An exposed phenylalanine lies on the β-sheet of this RNA recognition motif from mouse Matrin-3, flanked by aliphatic side chains and ringed by polar ones. The starting design, a 91-residue minibinder, lays its second and third helices across that surface. All structures and outcomes below are computed, and none has been measured.

Target sequence: RVVHIMDFQRGKNLRYQLLQLVEPFGVISNHLILNKINEAFIEMATTEDAQAAVDYYTTTPALVFGKPVRVHLSQK

Starting binder: QSMDEILLDAFRRAARRYRNDPAVPESIKRDLRSARAIYRILLAELDAQARSASARERRRVRRERRKIRDAMADLLNNLLAAIEEARRRHQ

A model of the two together, with the target as the first chain:
């Protein structure tokens, strides 16, 4: 139930930008930004919500500060 | 006890220690709790991957586990430093 986001640029309001990518798909339980490795992890309330977000960004580019980022489920 | 479990417990202890400290910003208290919650999930997922993995995949899992642990340790150190600074200013 965790969305894994990579390849984003640092910037003002990065936390907000990342959370906005997944907010349309459900309730966010927790989030974590690991600046050392430039990766983020967002826990959704359900696995279905996390999967919906990932499926959407398979066909529609996920953009942070106008640049594409990778959006996956954390490993099963 | 593995190094990952020691680090996970360090987040738990820090969250409990500073939970009611008025000098510590609520954002830092939330970050400690969120980091612990997500780290637990990631470790459980990596454990599941390792149980059914080929030798090649077990090596990948070990690399990923180390990468995340190093990043989590860095985060904890930064949060603890921020706590110390916040408590100093409060005095």
């Amino acid at each position: 139930r965790v969305v894994h986001i990579m390849d984003f640029q640092r910037g003002k309001n990065l936390r907000y930008q990342l959370l906005q990518l997944v907010e349309p798909f459900g309730v966010i339980s927790n989030h974590l930004i690991l600046n050392k490795i430039n990766e983020a992890f967002i826990e959704m309330a359900t696995t279905e919500d996390a999967q919906a977000a990932v499926d959407y960004y398979t066909t529609t580019p996920a953009l942070v500060f106008g640049k594409p980022v990778r959006v996956h489920l954390s490993q099963k | 006890q593995s190094m990952d479990e020691i680090l996970l417990d360090a987040f738990r202890r820090a969250a409990r220690r500073y939970r009611n400290d008025p000098a510590v910003p609520e954002s830092i208290k939330r970050d400690l709790r969120s980091a612990r919650a997500i780290y637990r999930i990631l470790l459980a997922e990596l454990d599941a991957q390792a149980r059914s993995a080929s030798a090649r995949e077990r090596r990948r899992v070990r690399r990923e586990r180390r990468k995340i642990r190093d990043a989590m340790a860095d985060l904890l150190n930064n949060l603890l430093a921020a706590i110390e600074e916040a408590r100093r200013r409060h005095q």

The phenylalanine is the target's Phe41. Each design is compared with the template, the best sequence up to that point, which is initially the starting binder.

## Design 1: I41L+E45Q

I41L+E45Q is predicted to weaken binding greatly. In the template's second helix, Ile41 packs against target Val2 and Glu43, while Glu45 hydrogen-bonds to target Ser74 and touches target Gln75. The variant has no reliable placement, and the change in branching cannot be separated from the loss of charge.

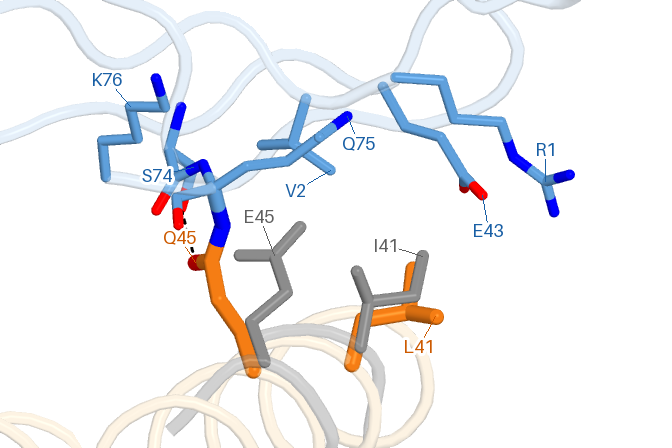
I41L+E45Q near target Val2, Glu43, Ser74 and Gln75, with old side chains gray, new ones orange and target residues blue. In every panel, a dashed line is a polar contact in that particular model; the discussion ignores those that don't recur across predictions.

## Design 2: L46F

L46F is superior by the score and becomes the template. Neither side chain at this second-helix position makes lasting contact with the target, but binder Ile68 now packs against target Phe41. The larger ring may act indirectly, by adjusting how the helices sit together.

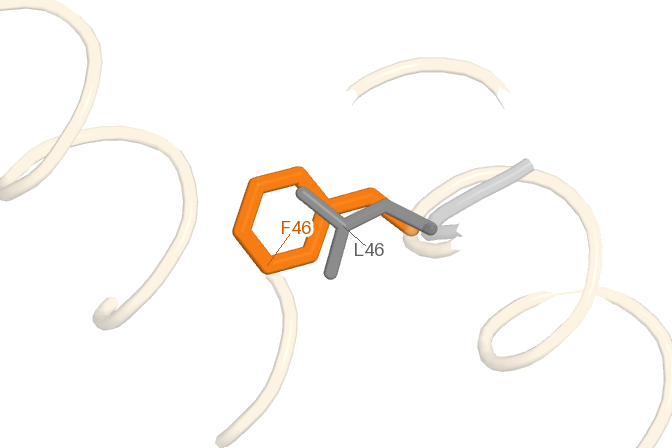
L46F, with no target residue near enough to draw.

## Design 3: A35G

With A35G, predicted binding is much weaker. Alanine and glycine alike only graze target Leu32. Nearby, binder Ser34 stops packing on target Asn30, and binder Arg30 approaches the similarly charged target Arg15. Glycine favors helices poorly and may loosen this part of the second helix.

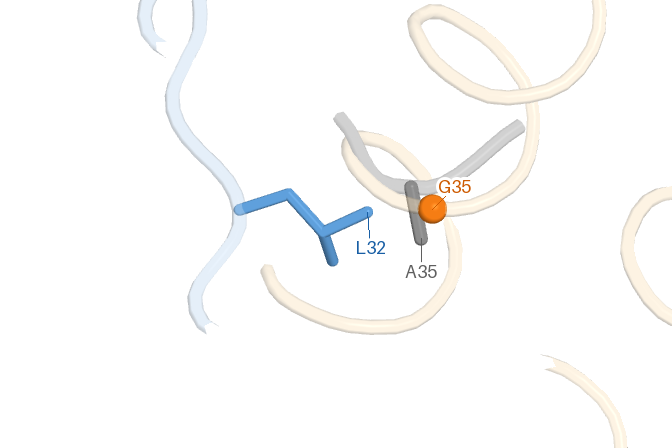
A35G beside target Leu32.

## Design 4: R89A

R89A leaves the score essentially unchanged, and the template stays. The position lies near the end of the third helix, where neither arginine nor alanine engages the target.

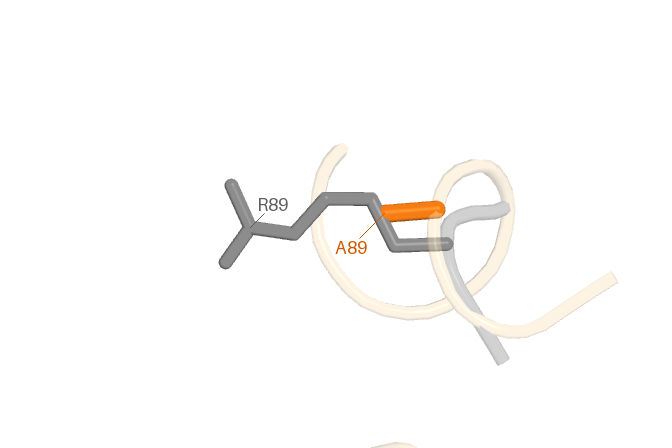
R89A, with no target residue within drawing range.

## Design 5: K67R+L75Q

K67R+L75Q is predicted to strengthen binding, and both third-helix mutations are carried forward. Arg67 keeps the salt bridge that lysine made with target Glu39, though not its packing on target Ile37. Where Leu75 only brushed target Leu32 and Leu34, the binder's new Gln75 packs on both and hydrogen-bonds to the backbone of target Ile33. An amide suits an exposed strand edge, but neither mutation can be credited alone. Binder Arg30 again nears target Arg15, so that repulsion is unlikely to explain Design 3 by itself.

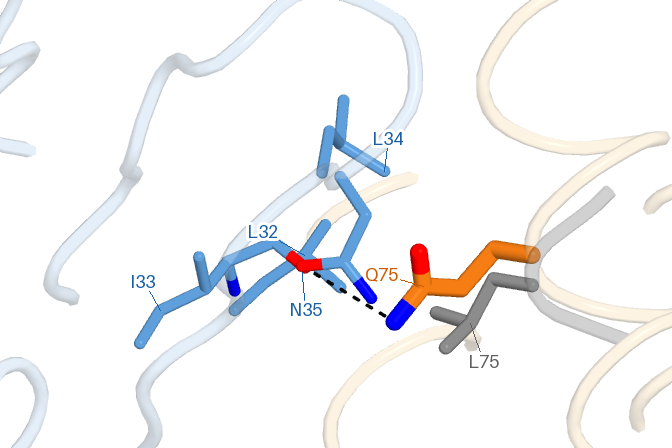
L75Q beside target Leu32, Ile33 and Leu34.

## Design 6: A37E+I41M

A37E+I41M is far inferior by the score, and its position on the target is uncertain. Binder Ala37 had lightly touched target Asn30, and Ile41 had rested on target Val2 and Glu43. An added acid near that glutamate could be unfavorable, as could replacing a rigid, branched side chain with flexible methionine.

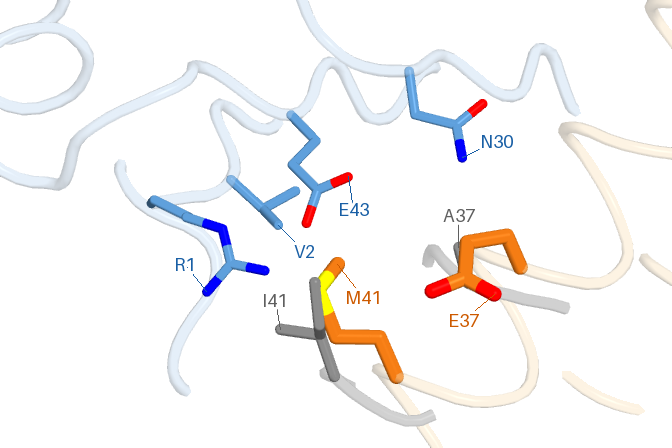
A37E+I41M near target Val2, Asn30 and Glu43.

## Design 7: A37V

A large predicted loss of binding follows A37V. Valine adds only a glancing contact with target Glu43 to alanine's with target Asn30. The binder shifts, and its Ser34 loses a hydrogen bond to the backbone of target His31. Together with Design 6, this suggests little room at binder position 37.

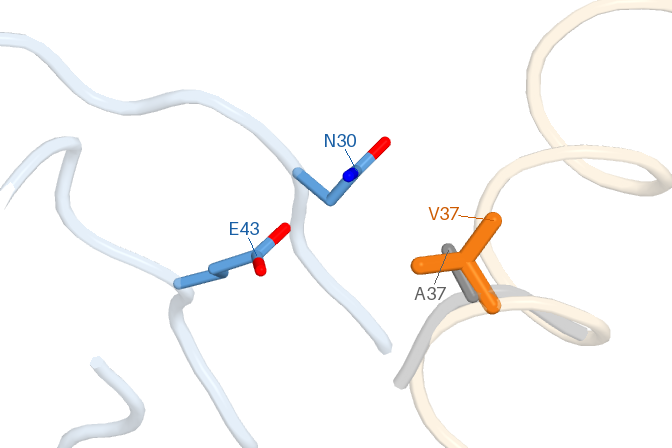
A37V beside target Asn30 and Glu43.

## Design 8: D31V

D31V is expected to weaken binding sharply. Asp31, on the binder's second helix, forms a salt bridge with Arg15 on a target helix. Valine cannot pair with that charge, which probably explains why no dependable complex emerges.

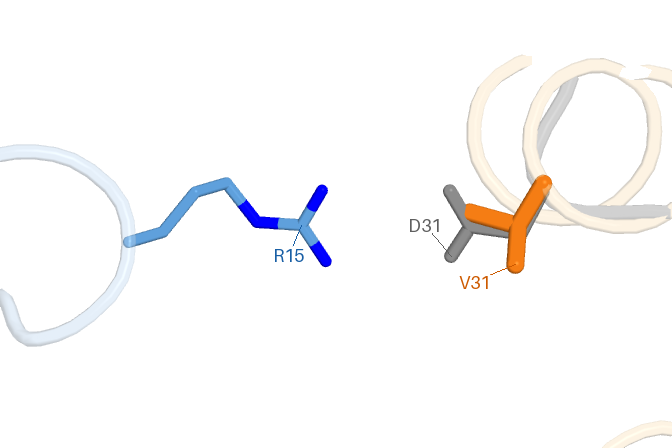
D31V, overlaid on the template's pose, near target Arg15.

## Design 9: E45R+Q49L

By the score, E45R+Q49L is greatly inferior. Binder Glu45 had hydrogen-bonded to target Ser74 and packed on it and target Gln75, while binder Gln49 skimmed the same terminal segment. The variant is not docked with confidence. Charge reversal and a hydrophobic group beside this polar stretch are both plausible causes.

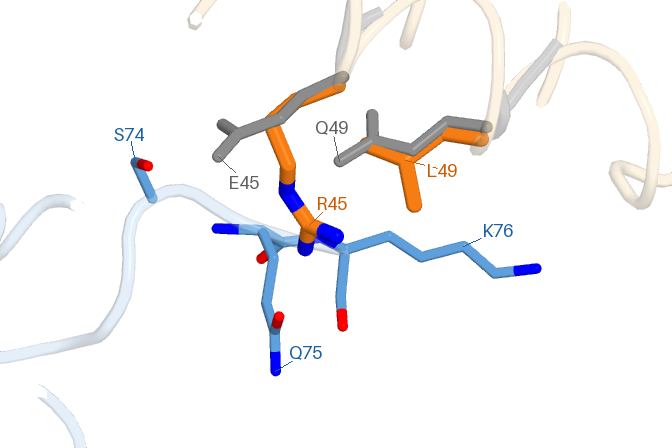
E45R+Q49L, overlaid on the template's pose, near target Ser74, Gln75 and Lys76.

## Design 10: D74H

Predicted binding weakens substantially with D74H, and the pose becomes uncertain. Asp74, in the binder's third helix, had packed against Lys36 in a target loop. Although they form no salt bridge, a small acid probably suits a neighboring lysine better than a bulkier, mostly neutral ring does.

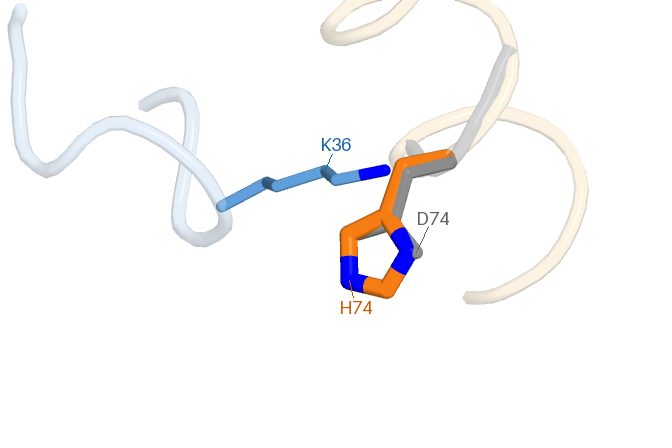
D74H, overlaid on the template's pose, near target Lys36.

## Design 11: E45Y+R67E

E45Y+R67E proves far inferior by the score and yields no trustworthy pose. Tyrosine puts a large ring where glutamate bonded to target Ser74. Meanwhile, R67E replaces the partner of target Glu39 with a like charge. Either could be enough.

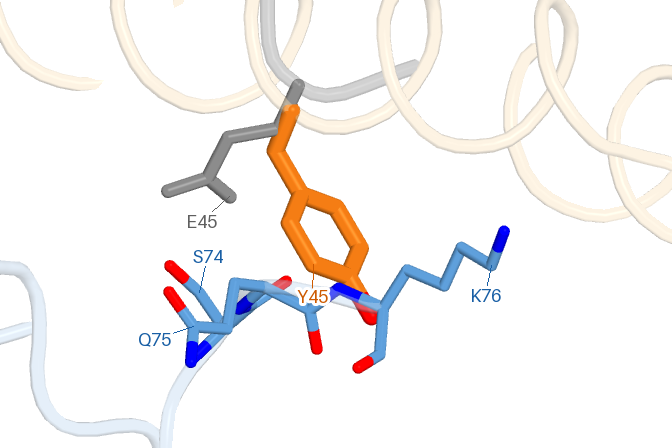
E45Y, overlaid on the template's pose, near target Ser74, Gln75 and Lys76.

## Design 12: I38V

I38V is predicted to weaken binding severely. Binder Ile38 sits at the center of the interface, against target Asn30, His31, Leu32 and Phe41. Valine is just one carbon smaller, yet no convincing complex remains, suggesting that this spot must be filled closely.

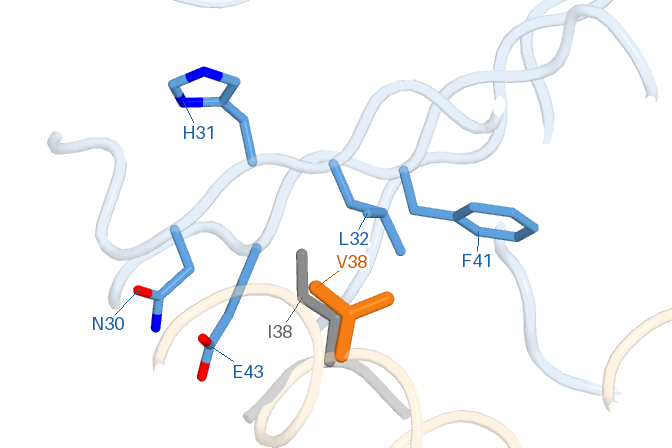
I38V, overlaid on the template's pose, near target Asn30, His31, Leu32 and Phe41.

## Design 13: E45N+A71F

The pair E45N+A71F is much inferior by the score, with no settled placement. Asparagine may be too short to reach target Ser74 as glutamate did. In the third helix, Ala71 had fitted against target Leu34 and Ile37, where phenylalanine may be too large.

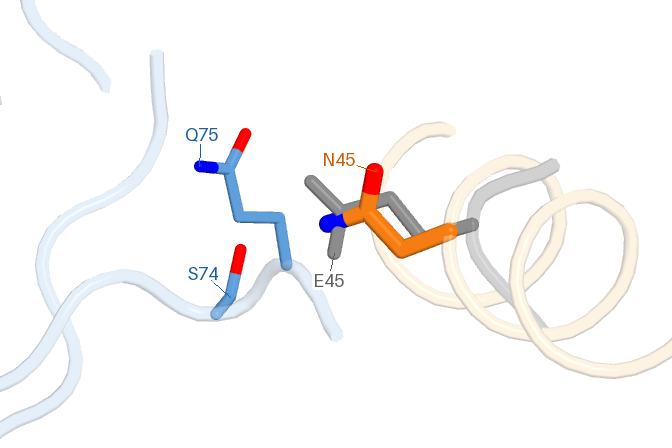
E45N, overlaid on the template's pose, near target Ser74 and Gln75.

## Design 14: Q75F

Q75F makes no appreciable difference to predicted binding, so glutamine is kept. Phenylalanine preserves the packing on target Leu32 and Leu34 but cannot hydrogen-bond to the backbone of target Ile33. That bond appears dispensable, or else the ring compensates for it.

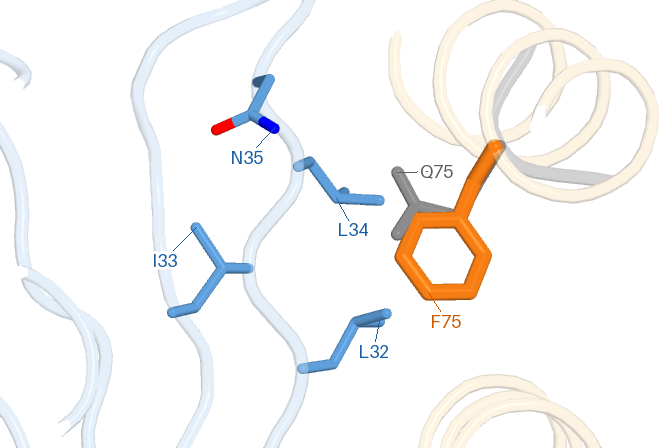
Binder mutation Q75F beside target Leu32, Ile33 and Leu34.

## Design 15: R67Y+D74G

For R67Y+D74G, the prediction is far weaker binding. Tyrosine cannot reproduce the salt bridge to target Glu39, and glycine leaves no side chain to meet target Lys36. Both changes affect the third helix, and the variant has no well-defined pose to help distinguish them.

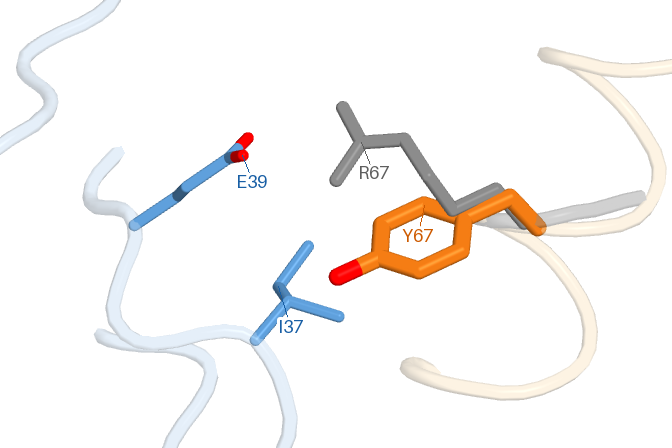
R67Y, overlaid on the template's pose, near target Ile37 and Glu39.

## Design 16: E45Q+S52Q

E45Q+S52Q is markedly inferior by the score. Binder Gln45 retains glutamate's contacts and adds a backbone hydrogen bond with target Gln75, on which binder Gln49 now packs. Binder position 52 stays clear of the target throughout. Farther away, binder Ser34 loses its bond to the backbone of target His31, as in Design 7. That loss or the missing charge may matter, but the contacts do not clearly explain so large a decline.

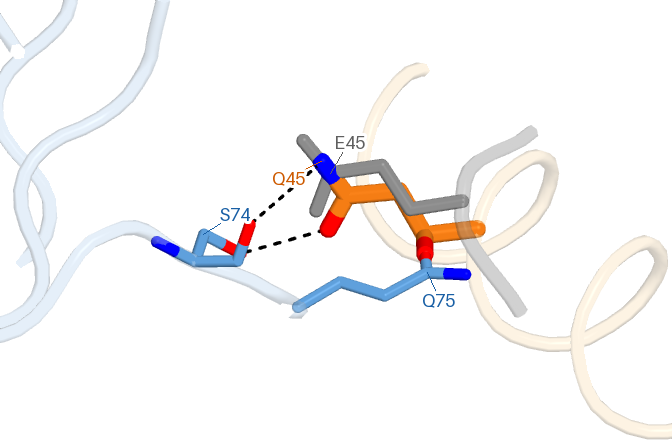
E45Q beside target Ser74 and Gln75.

## Design 17: A71V

A71V brings a steep fall in predicted binding and leaves the docking unresolved. Alanine's methyl group had nestled against target Leu34 and Ile37. Valine is also hydrophobic, so its bulk or its poorer fit in a helix is the likelier problem, consistent with the phenylalanine in Design 13.

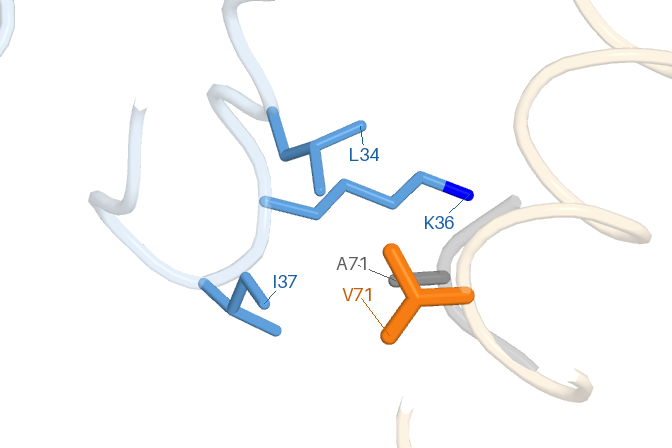
A71V near target Leu34, Lys36 and Ile37.

## Design 18: M72V

M72V is superior by the score and enters the template. Methionine in this third-helix position packed on target Leu32 and Leu34, whereas valine reaches only Leu34. Binder Gln75 also loses its packing on both leucines and its bond to target Ile33. A compact side chain may let the helix settle better, but the contacts, all losses, do not account for the gain.

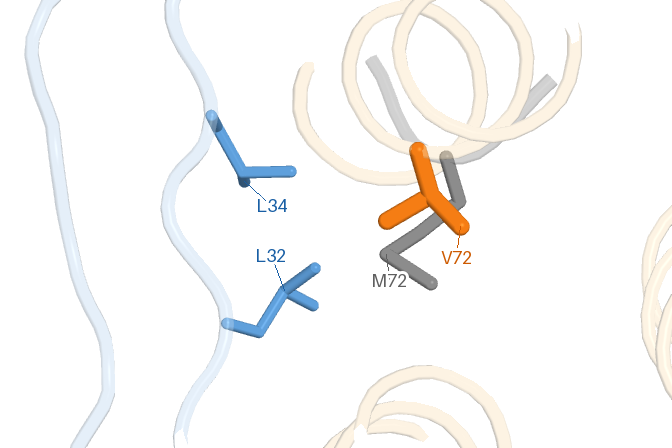
M72V beside target Leu32 and Leu34.

## Design 19: S34I

S34I is predicted to weaken binding considerably, and no credible pose survives. Binder Ser34 had packed on target Asn30 and hydrogen-bonded both to it and to the backbone of target His31. Isoleucine lacks the hydroxyl and probably crowds this polar spot.

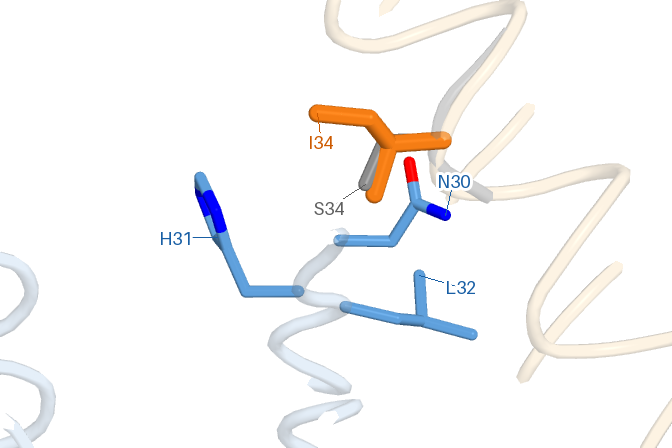
S34I, overlaid on the template's pose, near target Asn30, His31 and Leu32.

## The resulting binder

The best overall is Design 18, which carries L46F+K67R+M72V+L75Q. It is far superior to the starting binder by the score, and its interface is predicted with confidence.

Final binder: QSMDEILLDAFRRAARRYRNDPAVPESIKRDLRSARAIYRILLAEFDAQARSASARERRRVRRERRRIRDAVADQLNNLLAAIEEARRRHQ

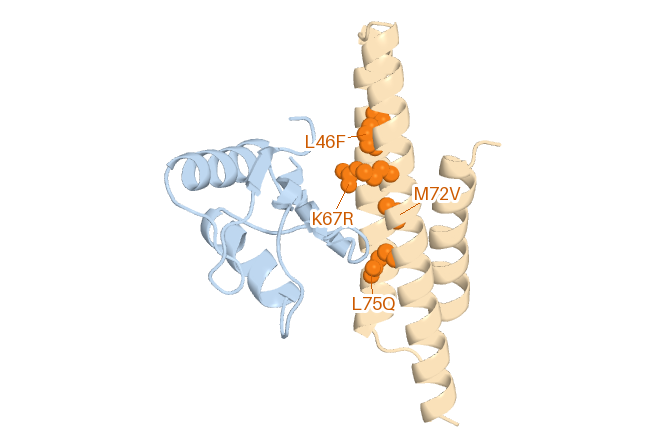
The final complex, with the target pale blue, the binder pale orange and side chains that differ from the start as orange spheres.

## What the target asks of a binder

The predictions favor a closely fitted hydrophobic center. Binder Ile38, Leu42 and Ile68 cover target Phe41, and position 38 needs more than valine offers. Small side chains are preferred against target Leu34, with alanine at binder position 71 and valine at 72. Binder positions 35 and 37 do best as alanine, and Phe46 helps without steadily touching the target.

Around this center, the predictions favor matched polar groups: binder Asp31 for target Arg15, a small hydroxyl at binder position 34 for target Asn30 and His31, and binder Asp74 beside target Lys36. A basic residue at binder position 67 for target Glu39, Glu45 for target Ser74 and Ile41 against target Val2 and Glu43 also appear worth keeping, although these were only changed in pairs. Binder position 75 accepts glutamine or phenylalanine.

The changes to avoid, on these predictions, are added bulk at binder positions 34, 37 and 71, glycine within the contacting helices, a smaller residue at 38 and removal of the complementary charges at the rim.